Biochemist: How does a small protein grip a surface of loops where exposed phenylalanines sit among acids and arginines? Our target is a low-complexity protein from a Poribacteria bacterium.

Target sequence: MAVSEHTIRADAVAEFVELRDTYLRGADLDDARLSFADLREAQLMDATMRDAQLNGADLRGAHLWRVDLTGSDLRAARMQGAQFGDAVLTSADLTGATLAGACLEGTVLTGVTLIACDLTGATYDDQTVLPDGFLPDQAGMIRIHWDQEKITPTSAQ

Starting 87-residue minibinder: DESDEEIVKLIIELLEAMLEGNEEEIARLQEELEEKSKSIKNEKLKDYYDRIAVYIQYYPYMIQNSKSKDDIEKLIEVFREFLKKLQ

In silico complex, binder last:
């Protein structure tokens, strides 16, 4: 009996779906219903998750390099230590989410909602696109300055 | 086991109070649940509670539209099913 992709995409009973450590690189998860899903350590690199419902999802330590999360619902998502390098989160709702210690280098955060969002210790660089008027040092974020000759991050102090 | 059953009932009551906008009841249930959640024995229940705890903390922002109301109603159903498994 084959495992169906519909259990991942938009099944109405997908709440609390267990996808920890799952290989989902390049997956098409646009409009997926993943509210309160366990996506800890999931490999989501290059996936598309536009307009996905991820409110309350557990994404701690997820590999989200180059993911497209445009317009996604990430309210109250737990994303501590998640790796968003070069991801697109344009217009995502991050209300009440935690990104403590997340890696946001090169991440596009244009138009995101950040009310009550915990960004303490999250890293960003010169390629990160922050919303207009956002003050990353007030949020406790850490600026990374890349040493091009050594490819070594240098934290801004 | 009976304490875990009581905790699931409290979660359901809290979610129902959130749908009704009963702020005084929400605050009371949040405080009681915070204390009793330390005693959760069922590991799946503890995991589920941990995943909704932040969502409940910011409930004023979570219930601003009908999409959020639908999410809370689905959560109630999830915990009602969980309660049946404990009984």

Structural biologist: It faces the site with its third and fourth helices. All structures and binding outcomes here are computed, not measured. Each step is compared with the working design, the best so far.

Biochemist: Start with leucine in place of Val54 and phenylalanine in place of Met62, on helix 3. What happens to affinity?

Structural biologist: Val54 touches target Ala76; Met62 lies against target Arg75, Ala76 and Thr95, with a backbone hydrogen bond to Arg75. Predicted affinity increases, and both swaps stay. That bond goes, but the packing partners remain and binder Tyr61 reaches target Ala116. Larger hydrophobic groups may fit better, though neither swap is isolated.

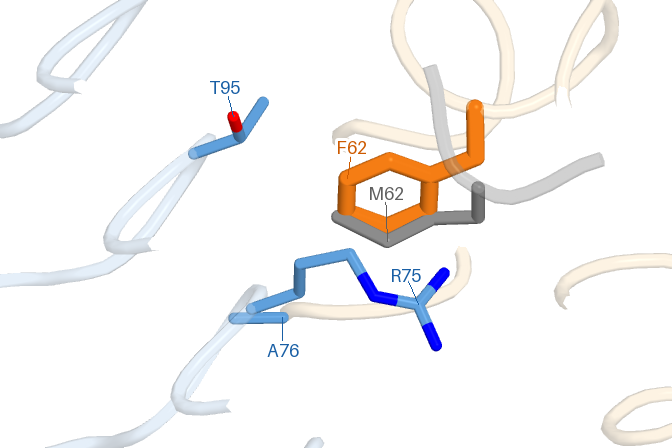
Phenylalanine in place of Met62 beside target Arg75, Ala76 and Thr95, with the old side chain gray, the new orange and target residues blue. Only one of the repeated predictions is pictured each time, with dashes for its possible hydrogen bonds; only those that persist from model to model count as bonds in the text.

Biochemist: Rank this against the working design: glutamine in place of both Tyr48 and Asp50, methionine in place of Arg51, and isoleucine in place of Leu75.

Structural biologist: Tyr48, Arg51 and Leu75 all touch target Phe16, and Asp50 makes a backbone hydrogen bond to target Arg78. Arg51 also pairs with target Glu18 and hydrogen-bonds to the Phe36 backbone. The working design is predicted to bind far more strongly. The variant has no reliable placement; losing arginine's polar bonds is one plausible cause.

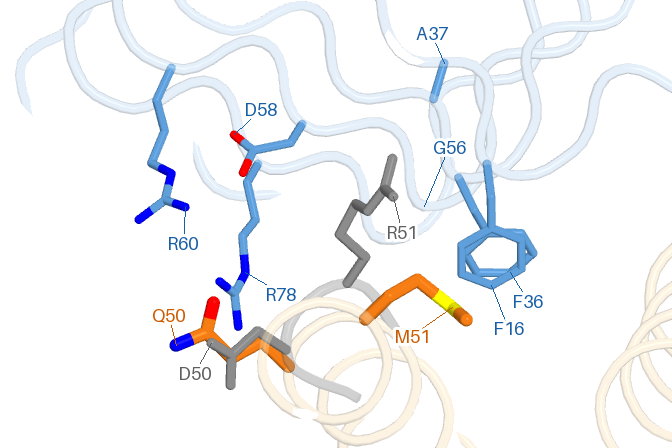
Methionine in place of Arg51 and glutamine in place of Asp50, overlaid on the earlier pose near target Phe16, Phe36 and Arg78.

Biochemist: Is binding lower or higher with arginine in place of Tyr48 and methionine in place of Phe62?

Structural biologist: Tyr48 rests on target Phe16, and Phe62 on target Arg75, Ala76 and Thr95. Predicted binding is lower. Both replacements keep those partners and methionine regains the backbone bond, but binder Tyr61 loses target Ala116. Arginine may cover Phe16 less well than a ring.

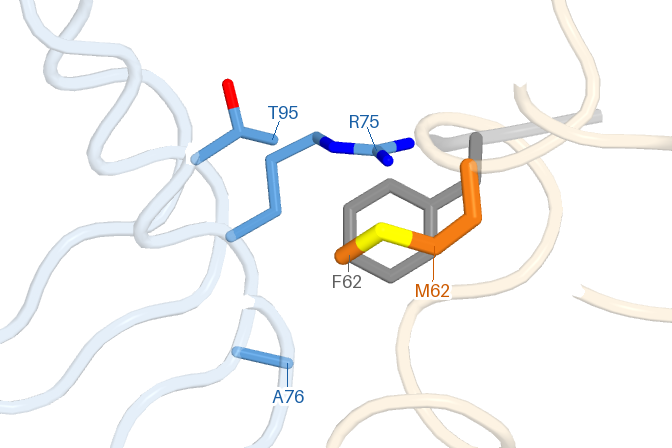
Methionine in place of Phe62, with target Arg75, Ala76 and Thr95.

Biochemist: Are phenylalanine in place of Tyr48, aspartate in place of Arg51, and tryptophan in place of Phe62 worth it?

Structural biologist: The two rings meet target Phe16 and the Arg75 patch respectively, while Arg51 sits by target Glu18 and Asp38. Probably not: binding is predicted to fall sharply, and no dependable pose emerges. Aspartate would face those acids with like charge, though tryptophan's bulk could also matter.

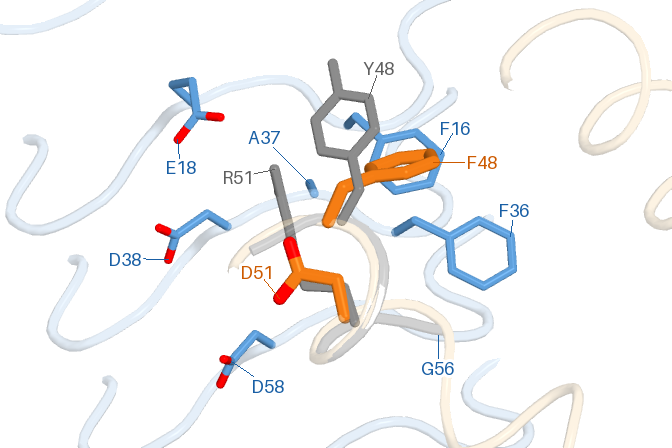
Aspartate in place of Arg51 and phenylalanine in place of Tyr48, overlaid on the earlier pose near target Phe16, Glu18 and Asp38.

Biochemist: Should I expect a boost from glutamate in place of Leu54 and arginine in place of Lys74?

Structural biologist: Leu54 touches target Ala76. Lys74, on helix 4, pairs with target Glu15 but sits near target Arg33. No, expect a decline. Glu54 bridges to target Arg78 but leaves Ala76, and binder Asp50 loses its bond to Arg78. Arg74 keeps the Glu15 pairing and presses against Arg33. The new bridge may not repay lost hydrophobic contact and crowded positive charges.

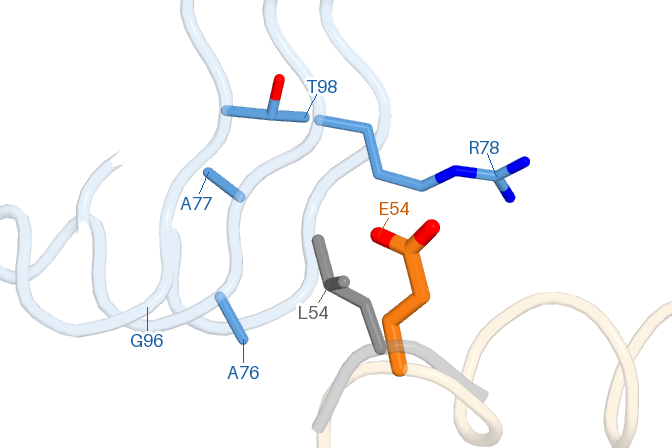
Glutamate in place of Leu54, with target Ala76 and Arg78.

Biochemist: What does leucine in place of Lys74 do alone?

Structural biologist: Lys74 still sits between attraction to target Glu15 and repulsion from Arg33. Predicted affinity increases, and the swap stays. Leucine lies against target Glu15 and Phe36, while binder Arg51 gains a hydrogen bond to the target's Phe16 backbone. Covering a ring and removing repulsion apparently outweigh the salt bridge.

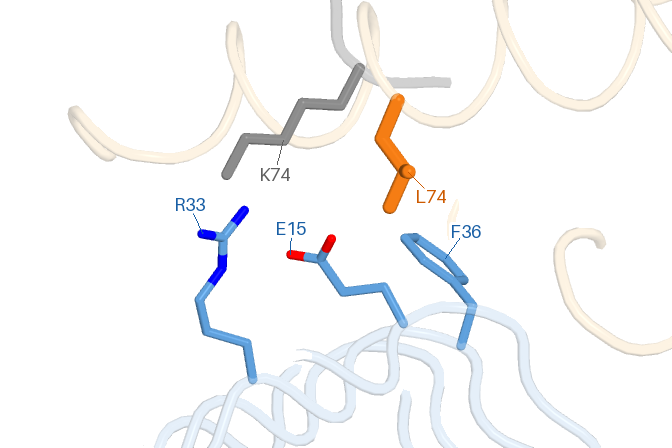
Leucine in place of Lys74, with target Glu15, Arg33 and Phe36.

Biochemist: With phenylalanine in place of Tyr55 and histidine in place of Val78, which design binds more strongly?

Structural biologist: Tyr55 spans target Phe36 and Ala76; Val78 touches target Phe16. The working design is predicted to be stronger. His78 keeps its partner, but Phe55 loses Ala76 and binder Arg51 loses its hold on Phe16. Either swap could be responsible.

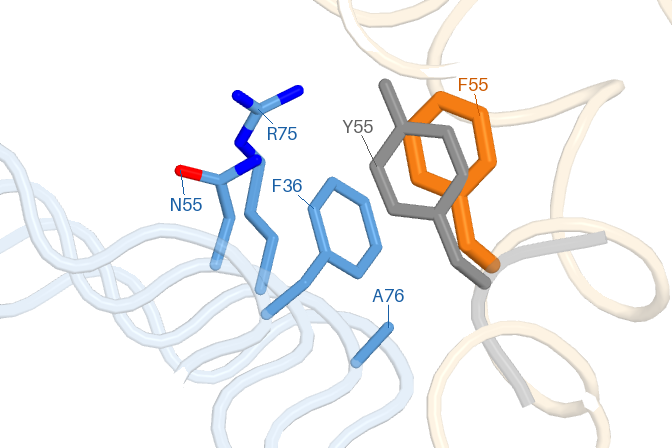
Phenylalanine in place of Tyr55, with target Phe36, Asn55, Arg75 and Ala76.

Biochemist: Lower or higher with threonine in place of Ile52, phenylalanine in place of Tyr55, and leucine in place of Phe62?

Structural biologist: Ile52 touches target Phe16 and Phe36, Tyr55 target Phe36 and Ala76, and Phe62 the Arg75 patch. Much lower, by prediction. Among these contacts only the one from position 62 to Ala76 disappears, which hardly explains the drop. Threonine may be too polar between two rings.

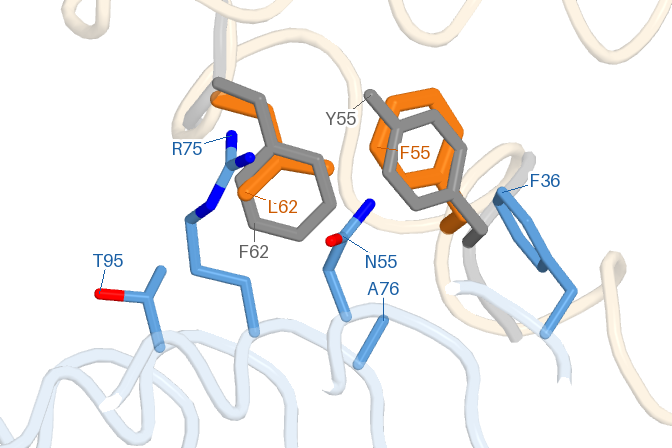
Phenylalanine in place of Tyr55 and leucine in place of Phe62, with target Phe36, Arg75, Ala76 and Thr95.

Biochemist: Are glutamate in place of Asp50 and histidine in place of Val78 worth making?

Structural biologist: Asp50 has its backbone bond to target Arg78, and Val78 touches target Phe16. Not for binding; essentially no change is expected, so the working design stands. Both contacts survive, although binder Arg51 stops resting on Phe16. Histidine seems tolerated, which points toward Phe55 in the earlier pairing.

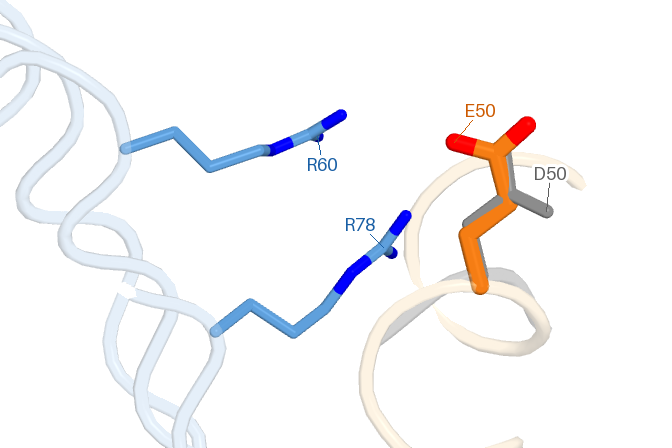
Glutamate in place of Asp50, with target Arg60 and Arg78.

Biochemist: Should I expect a boost from arginine in place of Ile63, histidine in place of Val78, and lysine in place of Glu81?

Structural biologist: Only Val78 has a steady partner, target Phe16. Yes, a boost is predicted, and all three stay. His78 keeps Phe16, and neither new basic residue makes lasting contact. Binder Asp50 gains salt bridges with target Arg60 and Arg78, though it nears Asp58. The benefit may be indirect, perhaps through overall charge.

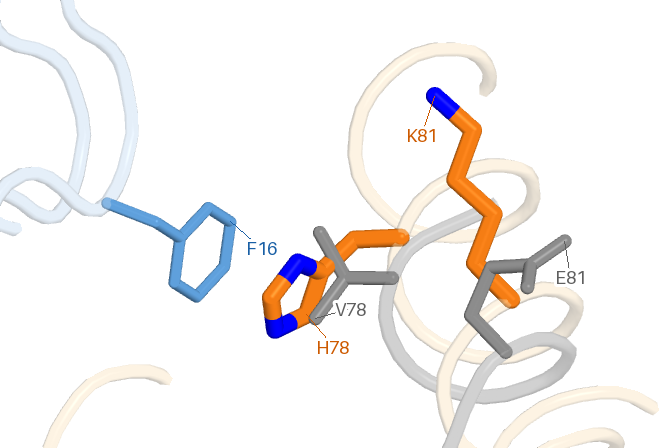
Histidine in place of Val78 and lysine in place of Glu81, with target Phe16.

Biochemist: Evaluate serine in place of Asp47, leucine in place of Phe62, and valine in place of Leu75.

Structural biologist: Asp47 pairs with target Arg40 but lies near the target acids Glu18 and Asp38. Phe62 now touches target Arg75 and Thr95, and Leu75 target Phe16 and Phe36. Predicted affinity increases, so all three carry forward. Serine only grazes its neighbors, the smaller hydrophobic residues keep their partners, and binder Leu54 and Asn65 reach target Arg78 and Arg75 respectively. Relieved repulsion may contribute.

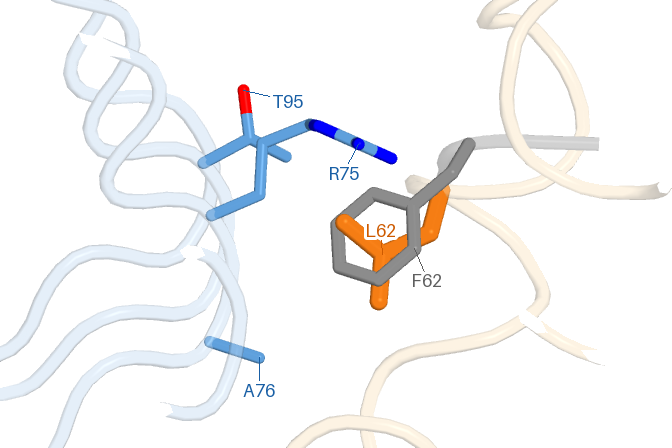
Leucine in place of Phe62, with target Arg75, Ala76 and Thr95.

Biochemist: How do serine in place of Asp50, alanine in place of Lys67, and asparagine in place of Asp71 rank against that?

Structural biologist: Asp50 bridges to target Arg60, Lys67 brushes target Asp73 and Arg75, and Asp71 bonds to target Asn55 and Arg75. The working design is far stronger in the prediction. The hydrogen bonds at 50 and 71 survive, but both salt bridges vanish, and binder Tyr55 and Leu74 lose some packing. Those arginines probably need charged partners.

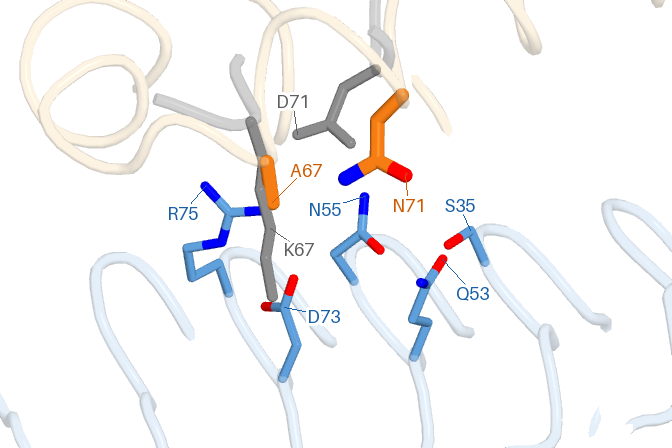
Asparagine in place of Asp71 and alanine in place of Lys67, with target Asn55, Asp73 and Arg75.

Biochemist: Is binding lower or higher with glutamate in place of Arg51, isoleucine in place of Ala53, and serine in place of Val75?

Structural biologist: Arg51 bonds to target Glu18 and the Phe16 and Phe36 backbones, Val75 touches both rings, and Ala53 skims target Arg78. Predicted binding is far lower, with no trustworthy pose. Glutamate cannot donate arginine's hydrogen bonds, and serine offers the rings little, so both are suspects.

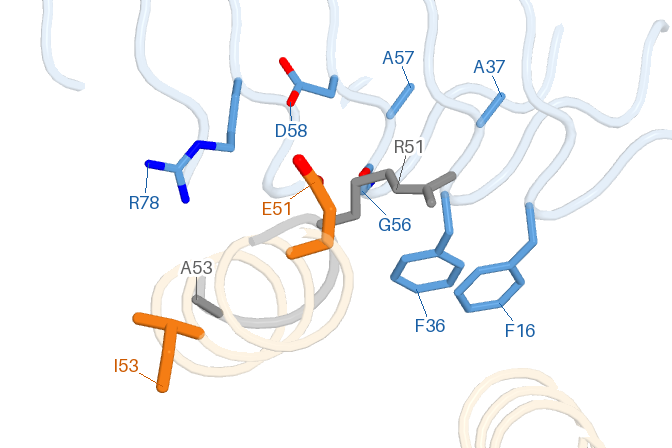
Glutamate in place of Arg51 and isoleucine in place of Ala53, overlaid on the earlier pose near target Phe16, Phe36, Asp58 and Arg78.

Biochemist: Consider isoleucine in place of Glu5, glutamine in place of Glu16, serine in place of Ala53, and lysine in place of Gln57. Worth it?

Structural biologist: Ala53 just reaches target Arg78; the others, including both helix 1 glutamates, have no steady partner. Probably, yes. A gain is predicted, and all four stay. Ser53 hydrogen-bonds to Arg78, the only new contact, but the other swaps make the binder less negative and may share the credit.

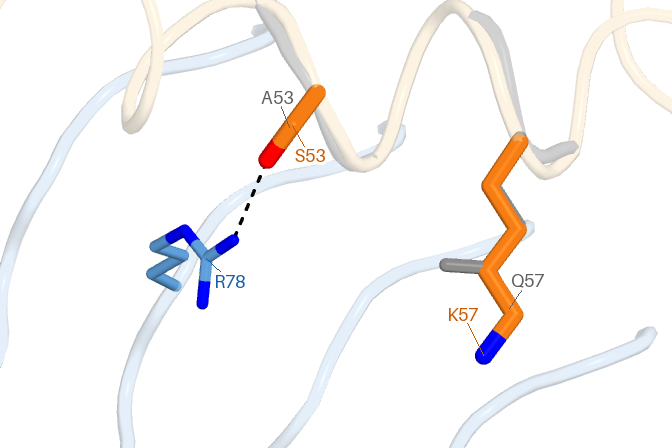
Serine in place of Ala53 and lysine in place of Gln57, with target Arg78.

Biochemist: Should I expect a boost from alanine in place of Ser47, phenylalanine in place of Tyr48, and glutamine in place of Val75?

Structural biologist: Ser47 grazes target Asp38 and Arg40, Tyr48 touches target Phe16, and Val75 both Phe16 and Phe36. No, expect a steep decline. Ala47 has no steady partner, Phe48 keeps Phe16, and Gln75 holds only Phe36. A polar amide in that hydrophobic cluster is a likely cost.

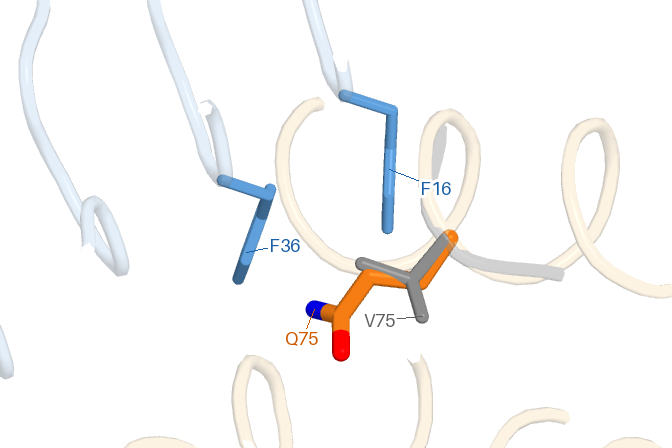
Glutamine in place of Val75, with target Phe16 and Phe36.

Biochemist: What is the effect of leucine in place of Lys46 and phenylalanine in place of Tyr55?

Structural biologist: Lys46 makes no lasting contact; Tyr55 touches target Phe36 and Ala76. Predicted affinity decreases. Leu46 stays clear, Phe55 keeps both partners, and binder Ser68 even bonds to target Arg75, so contacts don't explain it. Every Phe55 variant falls behind, suggesting the hydroxyl matters, though that swap never comes alone.

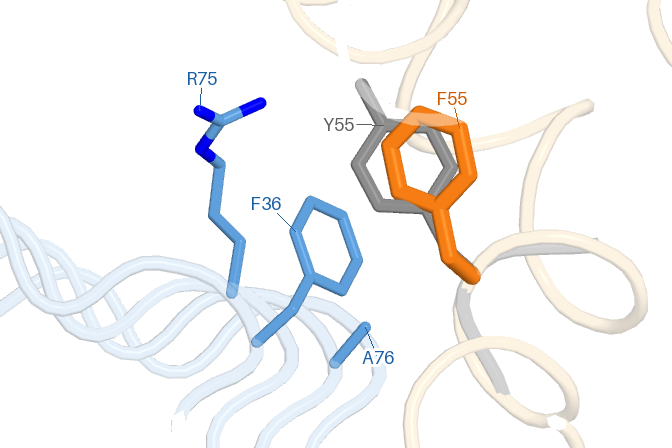
Phenylalanine in place of Tyr55, with target Phe36, Arg75 and Ala76.

Biochemist: Which design is best overall?

Structural biologist: The one from the step introducing Ser53. It is predicted to bind far better than the start, with a confidently modelled interface.

Final sequence: DESDIEIVKLIIELLQAMLEGNEEEIARLQEELEEKSKSIKNEKLKSYYDRISLYIKYYPYLRQNSKSKDDIELVIEHFRKFLKKLQ

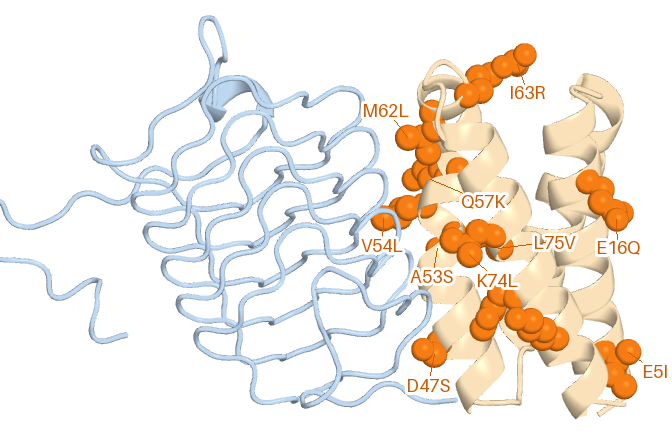
The final complex, target pale blue and binder pale orange, with side chains that differ from the start as orange spheres.

Biochemist: So what does this target want?

Structural biologist: The predictions favor covering target Phe16 and Phe36 with aromatic and aliphatic side chains: binder Tyr48, Ile52, Tyr55, Leu74 and Val75, with histidine tolerated at 78. Only Leu74 has its predicted benefit isolated. Binder Leu54, Tyr58, Tyr61 and Leu62 extend the packing across target Ala76, Thr95, Gly96, Ile115 and Ala116.

They also favor binder Arg51 against target Glu18 and the neighboring backbone, acids at binder 50 and 71 for target Arg60 and Arg75, and small, neutral serines at binder 47 and 53. They argue against replacing Arg51, neutralizing those two acids together, removing Tyr55's hydroxyl, or putting polar groups at binder 52 and 75. A salt bridge that brings like charges close, as at binder 47 and 74, may be worth giving up.